# Fitting a minibinder to branched-chain amino acid aminotransferase

This site on branched-chain amino acid aminotransferase posed a problem of mixed chemistry. Aromatic rings lay among lysines and aspartates, across loops, strands and a short helix, so a binder had to cover nonpolar surface without stranding charges.

Target sequence: MKKIVFLGLLLVAFVACKDSKNNEKPAQESTKEMAYASFGEKIDAENVLTTAQINEKYNNLKVGDTLDVKFTSKINSVCSKKGCWMRLDLGEEKEVMVKFKDYGFFMPLDAEGEVIVNGKAFVQETSVDELKHYAEDAGKSEEEIAKITEPSKTLSFVADGVLLKK

Starting binder, 88 residues: PVWEGYKSWEDFEKAVRILFYDLLPRHAEIGIFEDLKRFFRVFLRKAAKKFGLKKEDMEEFYEEYVEGAEDDEIDEIYDEFIEWLRGR

Modelled complex:
């Protein structure tokens, strides 16, 4: 029987001394032990969808549904103010807006490159009425507000943990 | 104290943080707010409604900390708001 080894890089990246010592389950890969910086909850690099695979999942995802998933992508941009969101590449000129659970953690402002994110995937819809309300709050003219005729849909994700490749 | 209806200050601060950071990405995501001072006026109005804070107190905070601020001071202003709330 081939031995399945599930080693999460979180075990070393956290240097939390003991959370990474959870060996009740097989570790998948120890070779990535020092290759990631960890943010939020500790996660491992196992059962990770590729960028193409998560893109396909979004194609079938309906407004109102959520999908618990872990996937890899590349950072397109990070919020320049506090790192409270990031945009990840989905391929096909699509991207996902990633926010962080309870805003309990943020990305470094200069974060770039490959990530693994674990969390909830969904499609966020903002209704025409909501968009008009935001525009009124922003002081837009009646003419500008009247041009808002379509809801906004954003491919969205709330991450509870992130591994950033060093 | 303004957090009296919550289990703890930490729970109240978390609710304020969620309100603030739910709005801040929308400022960048959909481009509706043109400047961070207008953003703060909206945030303070929503905070007053959500947390039962006096509108007069929110206007006082705006006049003292927001009206004369630069756009790159948003983190400092938010931190000041949290401390200001804690003292109320």
């Amino acid at each position: 029987m081939k031995k399945i080894v599930f080693l999460g890089l979180l075990l070393v990246a956290f240097v939390a001394c003991k959370d990474s010592k959870n060996n009740e389950k097989p570790a998948q890969e120890s070779t990535k032990e020092m290759a990631y910086a960890s943010f939020g909850e500790k996660i491992d690099a196992e059962n990770v969808l590729t960028t193409a695979q998560i893109n396909e999942k979004y194609n079938n995802l309906k407004v109102g549904d959520t999908l618990d998933v872990k996937f890899t992508s590349k950072i397109n941009s990070v919020c320049s103010k506090k790192g409270c969101w990031m945009r990840l590449d989905l391929g096909e000129e699509k991207e996902v807006m990633v926010k962080f659970k309870d805003y309990g953690f943020f990305m470094p402002l200069d974060a770039e490159g490959e990530v693994i994110v674990n969390g909830k995937a969904f499609v966020q819809e903002t209704s025409v009425d909501e968009l008009k309300h935001y525009a009124e709050d922003a002081g837009k003219s009646e003419e500008e507000i009247a041009k808002i005729t379509e809801p906004s849909k954003t491919l969205s994700f709330v991450a509870d943990g992130v591994l950033l490749k060093k | 104290p303004v957090w009296e209806g919550y289990k703890s200050w930490e729970d109240f601060e978390k609710a304020v943080r969620i309100l603030f950071y739910d709005l801040l990405p929308r400022h960048a995501e959909i481009g509706i707010f043109e400047d961070l001072k207008r953003f703060f006026r909206v945030f303070l109005r929503k905070a007053a409604k959500k947390f039962g804070l006096k509108k007069e107190d929110m206007e006082e905070f705006y006049e003292e900390y927001v009206e004369g601020a630069e756009d790159d001071e948003i983190d400092e202003i938010y931190d000041e708001f949290i401390e200001w709330l804690r003292g109320r």

Every verdict on binding came from computed evaluation of a predicted structure, and nothing was measured.

Binder helix 1 ran from target D102 and Y103 past W85, while the following loop and helix 2 met the target helix around D137 and A138. Each mutant was made from the template, meaning the best binder so far.

## D22A, L24K, R26Q and K46A

Binder D22 and R26 had hydrogen-bonded to target Y103 and Y134, respectively. L24 had touched target C84, and K46 had paired with target D137. The predicted effect on binding, judged against the template, was a large reduction. No reliable pose emerged, plausibly because several polar links were disturbed together.

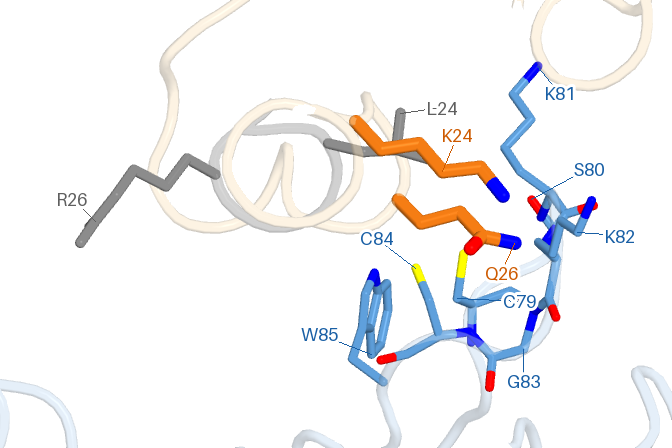
R26Q and L24K overlaid on the template's pose near target C84 and W85, with old side chains gray, new ones orange and target residues blue. Dashes in these pictures mark polar contacts in a single prediction; a bond that most other predictions lack is treated as absent in the text.

## Y21A, D22T, E34F and D79E

Binder Y21 had nestled among target K82, C84, Y103 and F106, beside D22's bond to Y103. E34 and D79 had no steady partners. These changes hurt predicted binding severely. The mutant could not be placed confidently, and the missing tyrosine ring was a likely, though unisolated, cause.

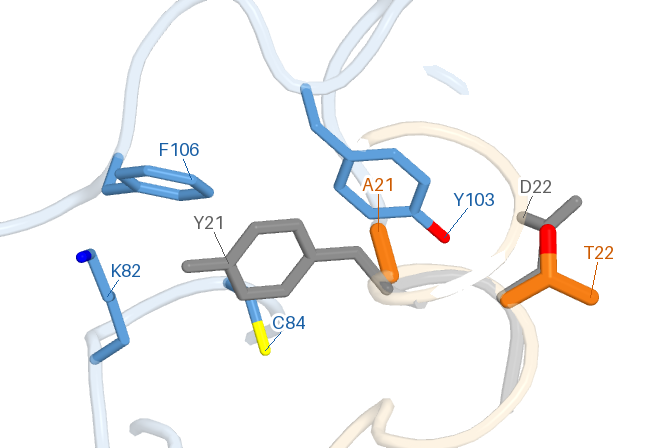
Y21A and D22T overlaid on the template's pose, with target K82, C84, Y103 and F106.

## K14H, I18W, Y21D and D22F

Binder K14 had formed a salt bridge with target D102, I18 had grazed target D102 and Y103, and Y21 and D22 had both engaged that tyrosine. The mutations compromised predicted affinity. The pose was uncertain, perhaps because swapping the aromatic and acidic positions mismatched both.

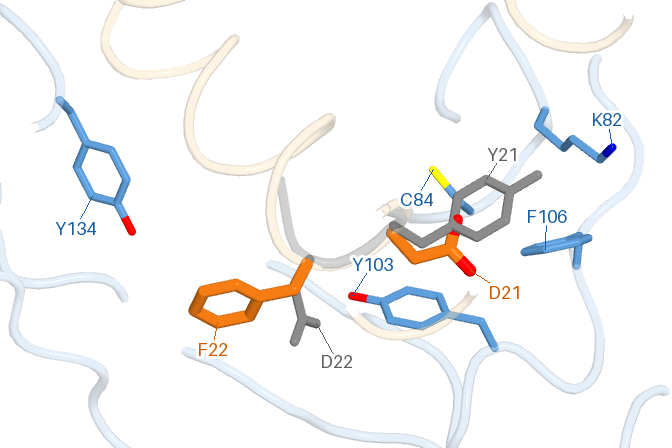
Y21D and D22F overlaid on the template's pose near target C84, Y103 and F106.

## D22E and I32E

Binder D22 had bonded to target Y103, and loop residue I32 had rested on target A138. As modelled, the pair appeared to impair binding, leaving no dependable pose. Glutamate may have been too long at 22 or too polar at 32.

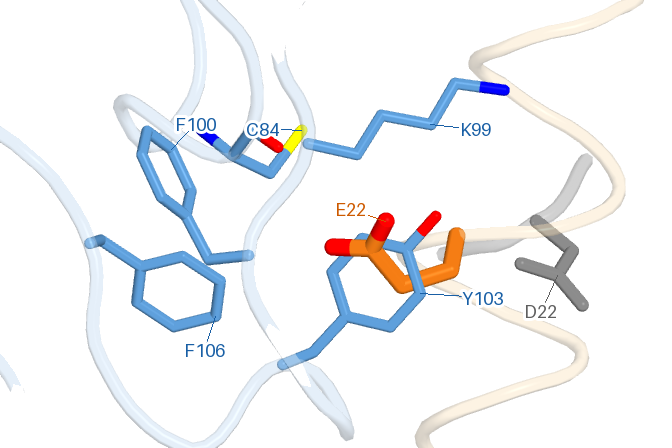
D22E overlaid on the template's pose near target K99 and Y103.

## I32L and R38K

Binder I32 and R38 had both touched target A138, with R38 also bonding to its backbone from helix 2. The computed effect on binding was neutral, and the template stayed. L32 reached target Y134 as well as A138, and K38 kept the backbone bond, so both apparently did the old jobs.

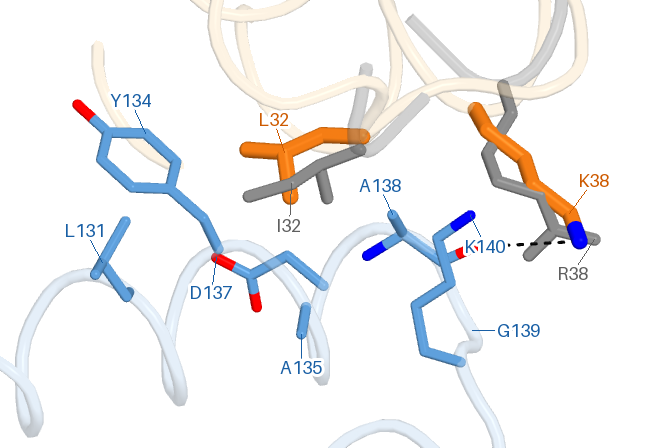
I32L and R38K with target Y134, D137 and A138.

## A28V and D79E

Binder A28 had sat against target W85, while D79 in helix 4 had no lasting contact. The changes hurt predicted binding. No trustworthy pose was available to explain this, though β-branched valine may have suited helix 1 poorly.

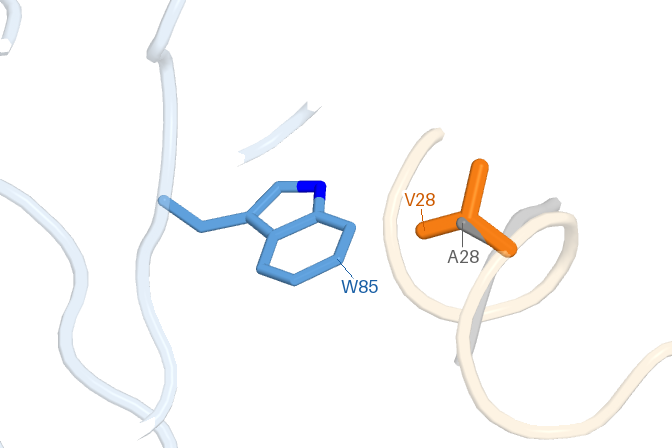
A28V beside target W85.

## I18Q and F33R

Binder I18 had brushed target D102 and Y103, and loop residue F33 had leaned on target D137. The mutations lowered expected affinity, and the placement became uncertain. Arginine might have been unwelcome near the target's lysines, but its effect was not separated from glutamine's.

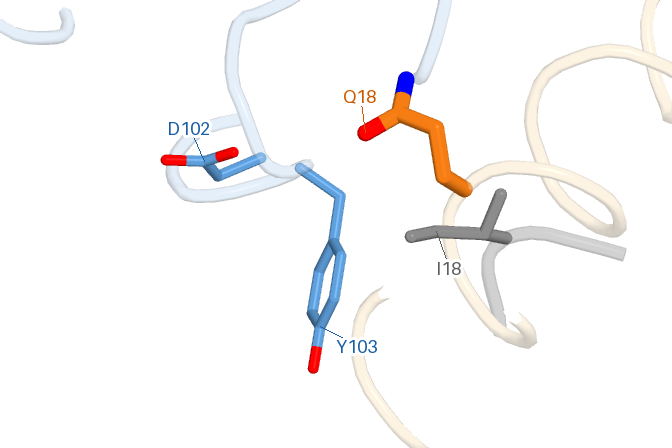
I18Q with target D102 and Y103.

## K14Y and A28Y

Binder K14 had paired with target D102, and A28 had touched target W85. The two tyrosines appeared to impair binding in the model, which settled on no clear pose. Either the lost charge or a rigid ring crowding the tryptophan could have been responsible.

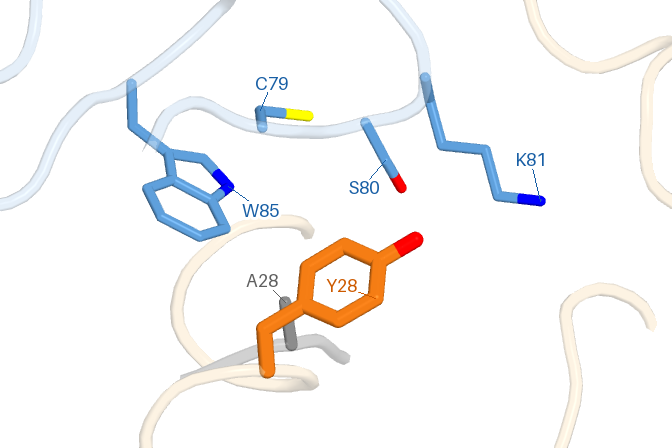
A28Y near target K81 and W85.

## F33Y and K46R

Binder F33 and K46 had both engaged target D137. The predicted effect on binding was neutral, so neither mutation was kept. R46 preserved the salt bridge, but the pose shifted and Y33 met target K81. Binder H27 and I32 gained contacts with target D137, and I30 with target A138, apparently for no net benefit.

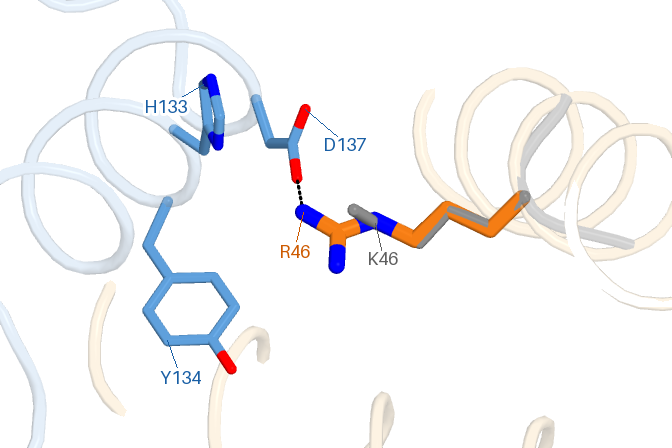
K46R with target H133, Y134 and D137, the old binder overlaid on the new pose.

## I32F

Binder I32 had contacted only target A138. The change was neutral for predicted binding and was not retained. F32 spread across target Y134, A135 and A138, and binder R26 gained a hydrogen bond to target T126. The contacts did not explain why this earned nothing.

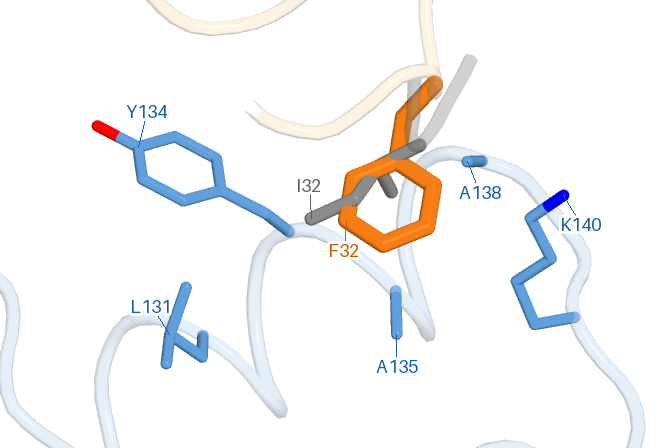
I32F among target Y134, A135 and A138.

## H27Y and F33E

Binder H27, in helix 1, had lacked a steady partner, and F33 had lain against target D137. The mutations greatly boosted predicted affinity, and this mutant became the template.

Y27 only skimmed target Y134, D137 and A138, and E33 held no stable contact. Elsewhere, binder A28 gained a backbone hydrogen bond to target R87, and I32 reached target K140. The benefit may have come from better overall seating, and neither mutation could be credited alone.

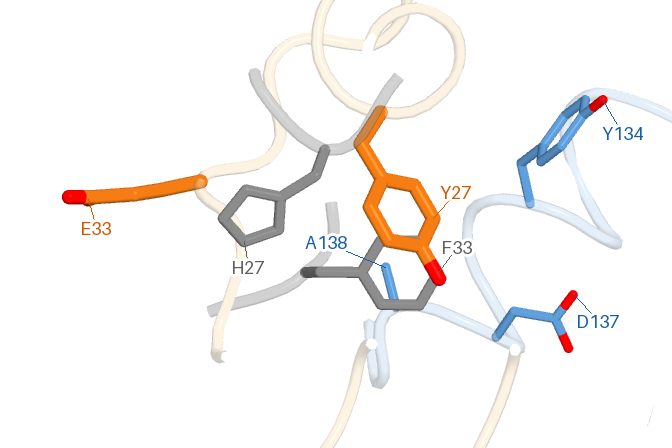
F33E and H27Y with target Y134, D137 and A138, the old binder overlaid on the new pose.

## K14L, D22R, R26S and K46R

Binder K14, D22 and K46 had formed salt bridges with target D102, K99 and D137, respectively. D22 and R26 had also bonded to target Y103 and Y134. This combination appeared to impair modelled binding severely, and no credible pose remained. Arginine at 22 would probably have repelled target K99, compounding the losses at 14 and 26.

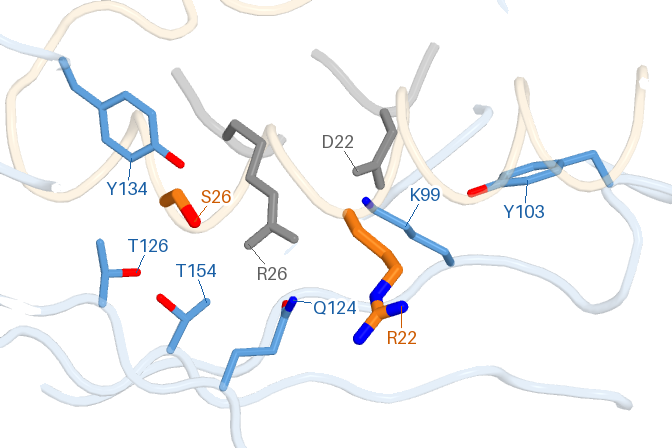
R26S and D22R with target K99, Y103 and Y134.

## E34I

In the binder's loop, E34 had made only glancing contact with target K81. The predicted effect on binding was an improvement, and the mutation was carried forward.

I34 settled on target A138, while binder I32 left that alanine and R38 lost its bond to the alanine's backbone. Binder Y27 and I32 now pressed against target Y134, and I30 against target L131. Replacing a charge with a hydrocarbon seemingly let this whole segment cover the target helix better.

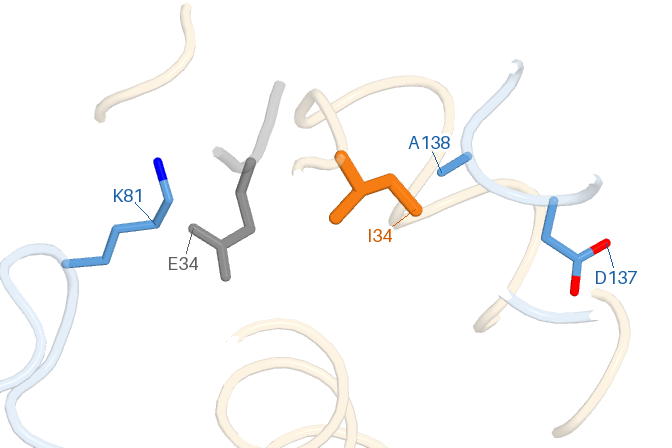
E34I with target K81, D137 and A138.

## Y21R, I32L, R38A and D75E

Binder Y21 had touched target K82, Y103 and F106, and I32 had met target Y134, A135 and K140. R38 had lain along target A138 and G139, and D75 had paired with target K82. The changes hurt predicted binding badly.

R21 still met target Y103 and F106, even bonding to the tyrosine's backbone, but binder K14 and R17 lost their bonds to target D102. L32 lost target K140, A38 scarcely reached the target, and E75 touched target K82 without a salt bridge. New contacts from binder P25 and E29 evidently did not compensate. Arginine at 21 may have unseated the early part of helix 1.

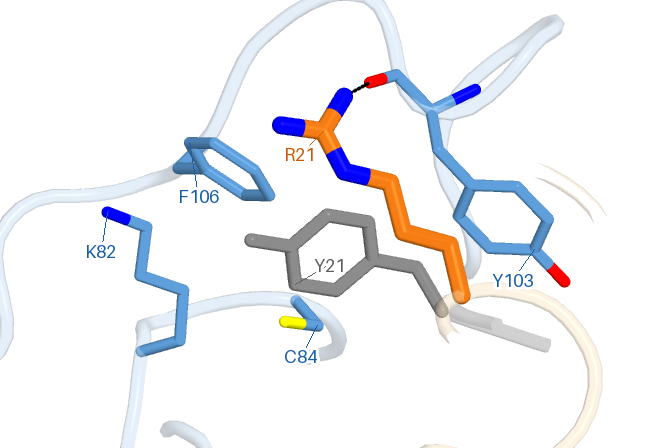
Y21R among target K82, C84, Y103 and F106.

## A28L

Binder A28 had touched target W85 and made a backbone hydrogen bond to target R87. The mutation spared predicted affinity but was not adopted. L28 kept the tryptophan contact without the bond, suggesting room for a larger side chain if it was flexible and favored a helix.

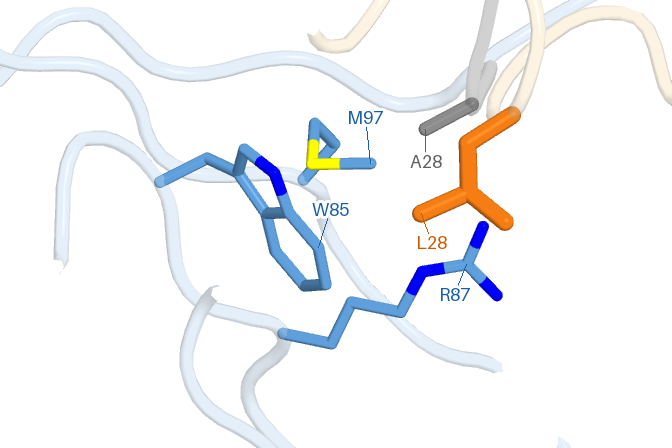
A28L with target W85, R87 and M97.

## D22N, I32T, E33R and R38I

Binder D22 had held target K99 and Y103. I32 and R38 had covered parts of the target stretch from Y134 to K140, which E33 only brushed. In the model, these mutations appeared to impair binding greatly, and the pose was unresolved. Neutralizing D22 and putting arginine near target K140 were both plausible causes.

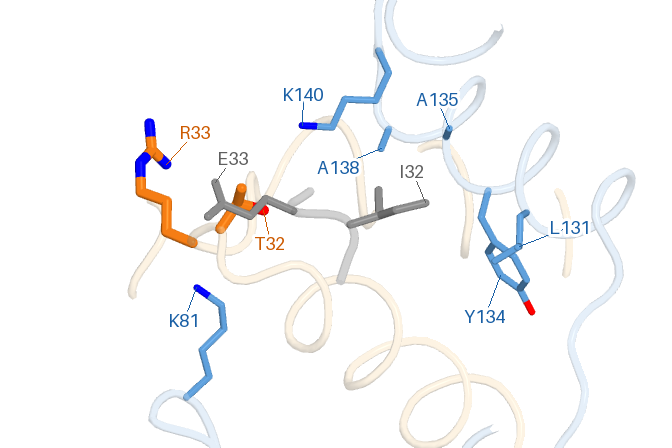
I32T and E33R overlaid on the template's pose near target Y134, A138 and K140.

## P25N, E29D, E33D and D75L

Binder P25 had rested on target W85 and K99. E29 had touched target M97 and T154 and bonded to target K99 and S156. E33 had grazed target A138 and K140, and D75, in helix 4, had paired with target K82. The computed effect on binding was an improvement, and all four were kept.

N25 retained proline's contacts and added a hydrogen bond to the backbone of target C84. D29 kept only target M97 and T154, D33 made a backbone hydrogen bond to target K140, and L75 lay against target K81 and K82. Binder R38 gained a bond to the backbone of target D137, while L24 lost target C84 and I32 lost target Y134. The new backbone bonds, and perhaps relief from a proline within helix 1, may have outweighed the lost salt bridges, though no mutation was tested alone.

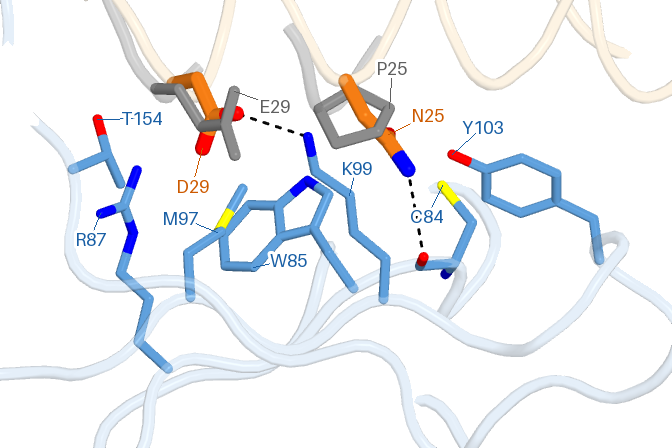
E29D and P25N with target C84, W85, M97, K99 and T154.

## What the target wanted

The last mutant was the best overall, with far better predicted binding than the start. It carried P25N, H27Y, E29D, F33D, E34I and D75L.

Final sequence: PVWEGYKSWEDFEKAVRILFYDLLNRYADIGIDIDLKRFFRVFLRKAAKKFGLKKEDMEEFYEEYVEGAEDDEILEIYDEFIEWLRGR

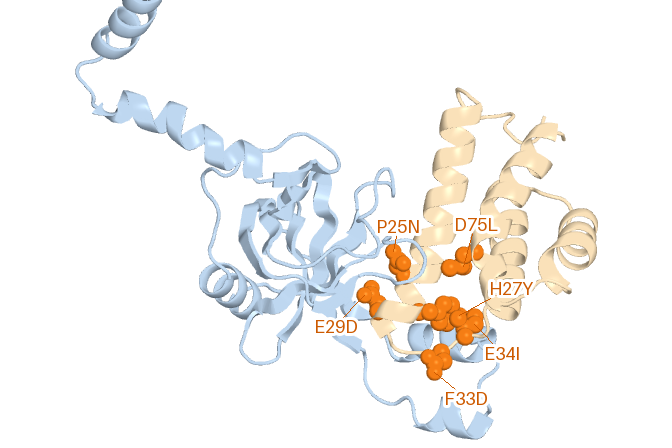
The final complex, with the target pale blue, the binder pale orange and side chains differing from the start as orange spheres.

Along helix 1, the predictions favored an aromatic Y21 against target Y103 and F106, a short acid at 22 bonding to that tyrosine, and basic K14 and R17 beside target D102. Near target W85, they favored asparagine at 25, as part of a group, and accepted alanine or leucine at 28.

Against the target helix, the preferred binder offered nonpolar surface from Y27, I30, I32 and I34, with R38 bonding to backbone and basic R45 and K46 pairing with target D137. Position 32 tolerated leucine or phenylalanine, and the best designs had an acid at 33. Only isoleucine at 34 was isolated as a predicted gain.

The predictions argued against replacing K14, Y21, D22 or R26, and against polar residues at 32, arginine at 33, and valine or tyrosine at 28. Each of those warnings rested on mutants with several changes.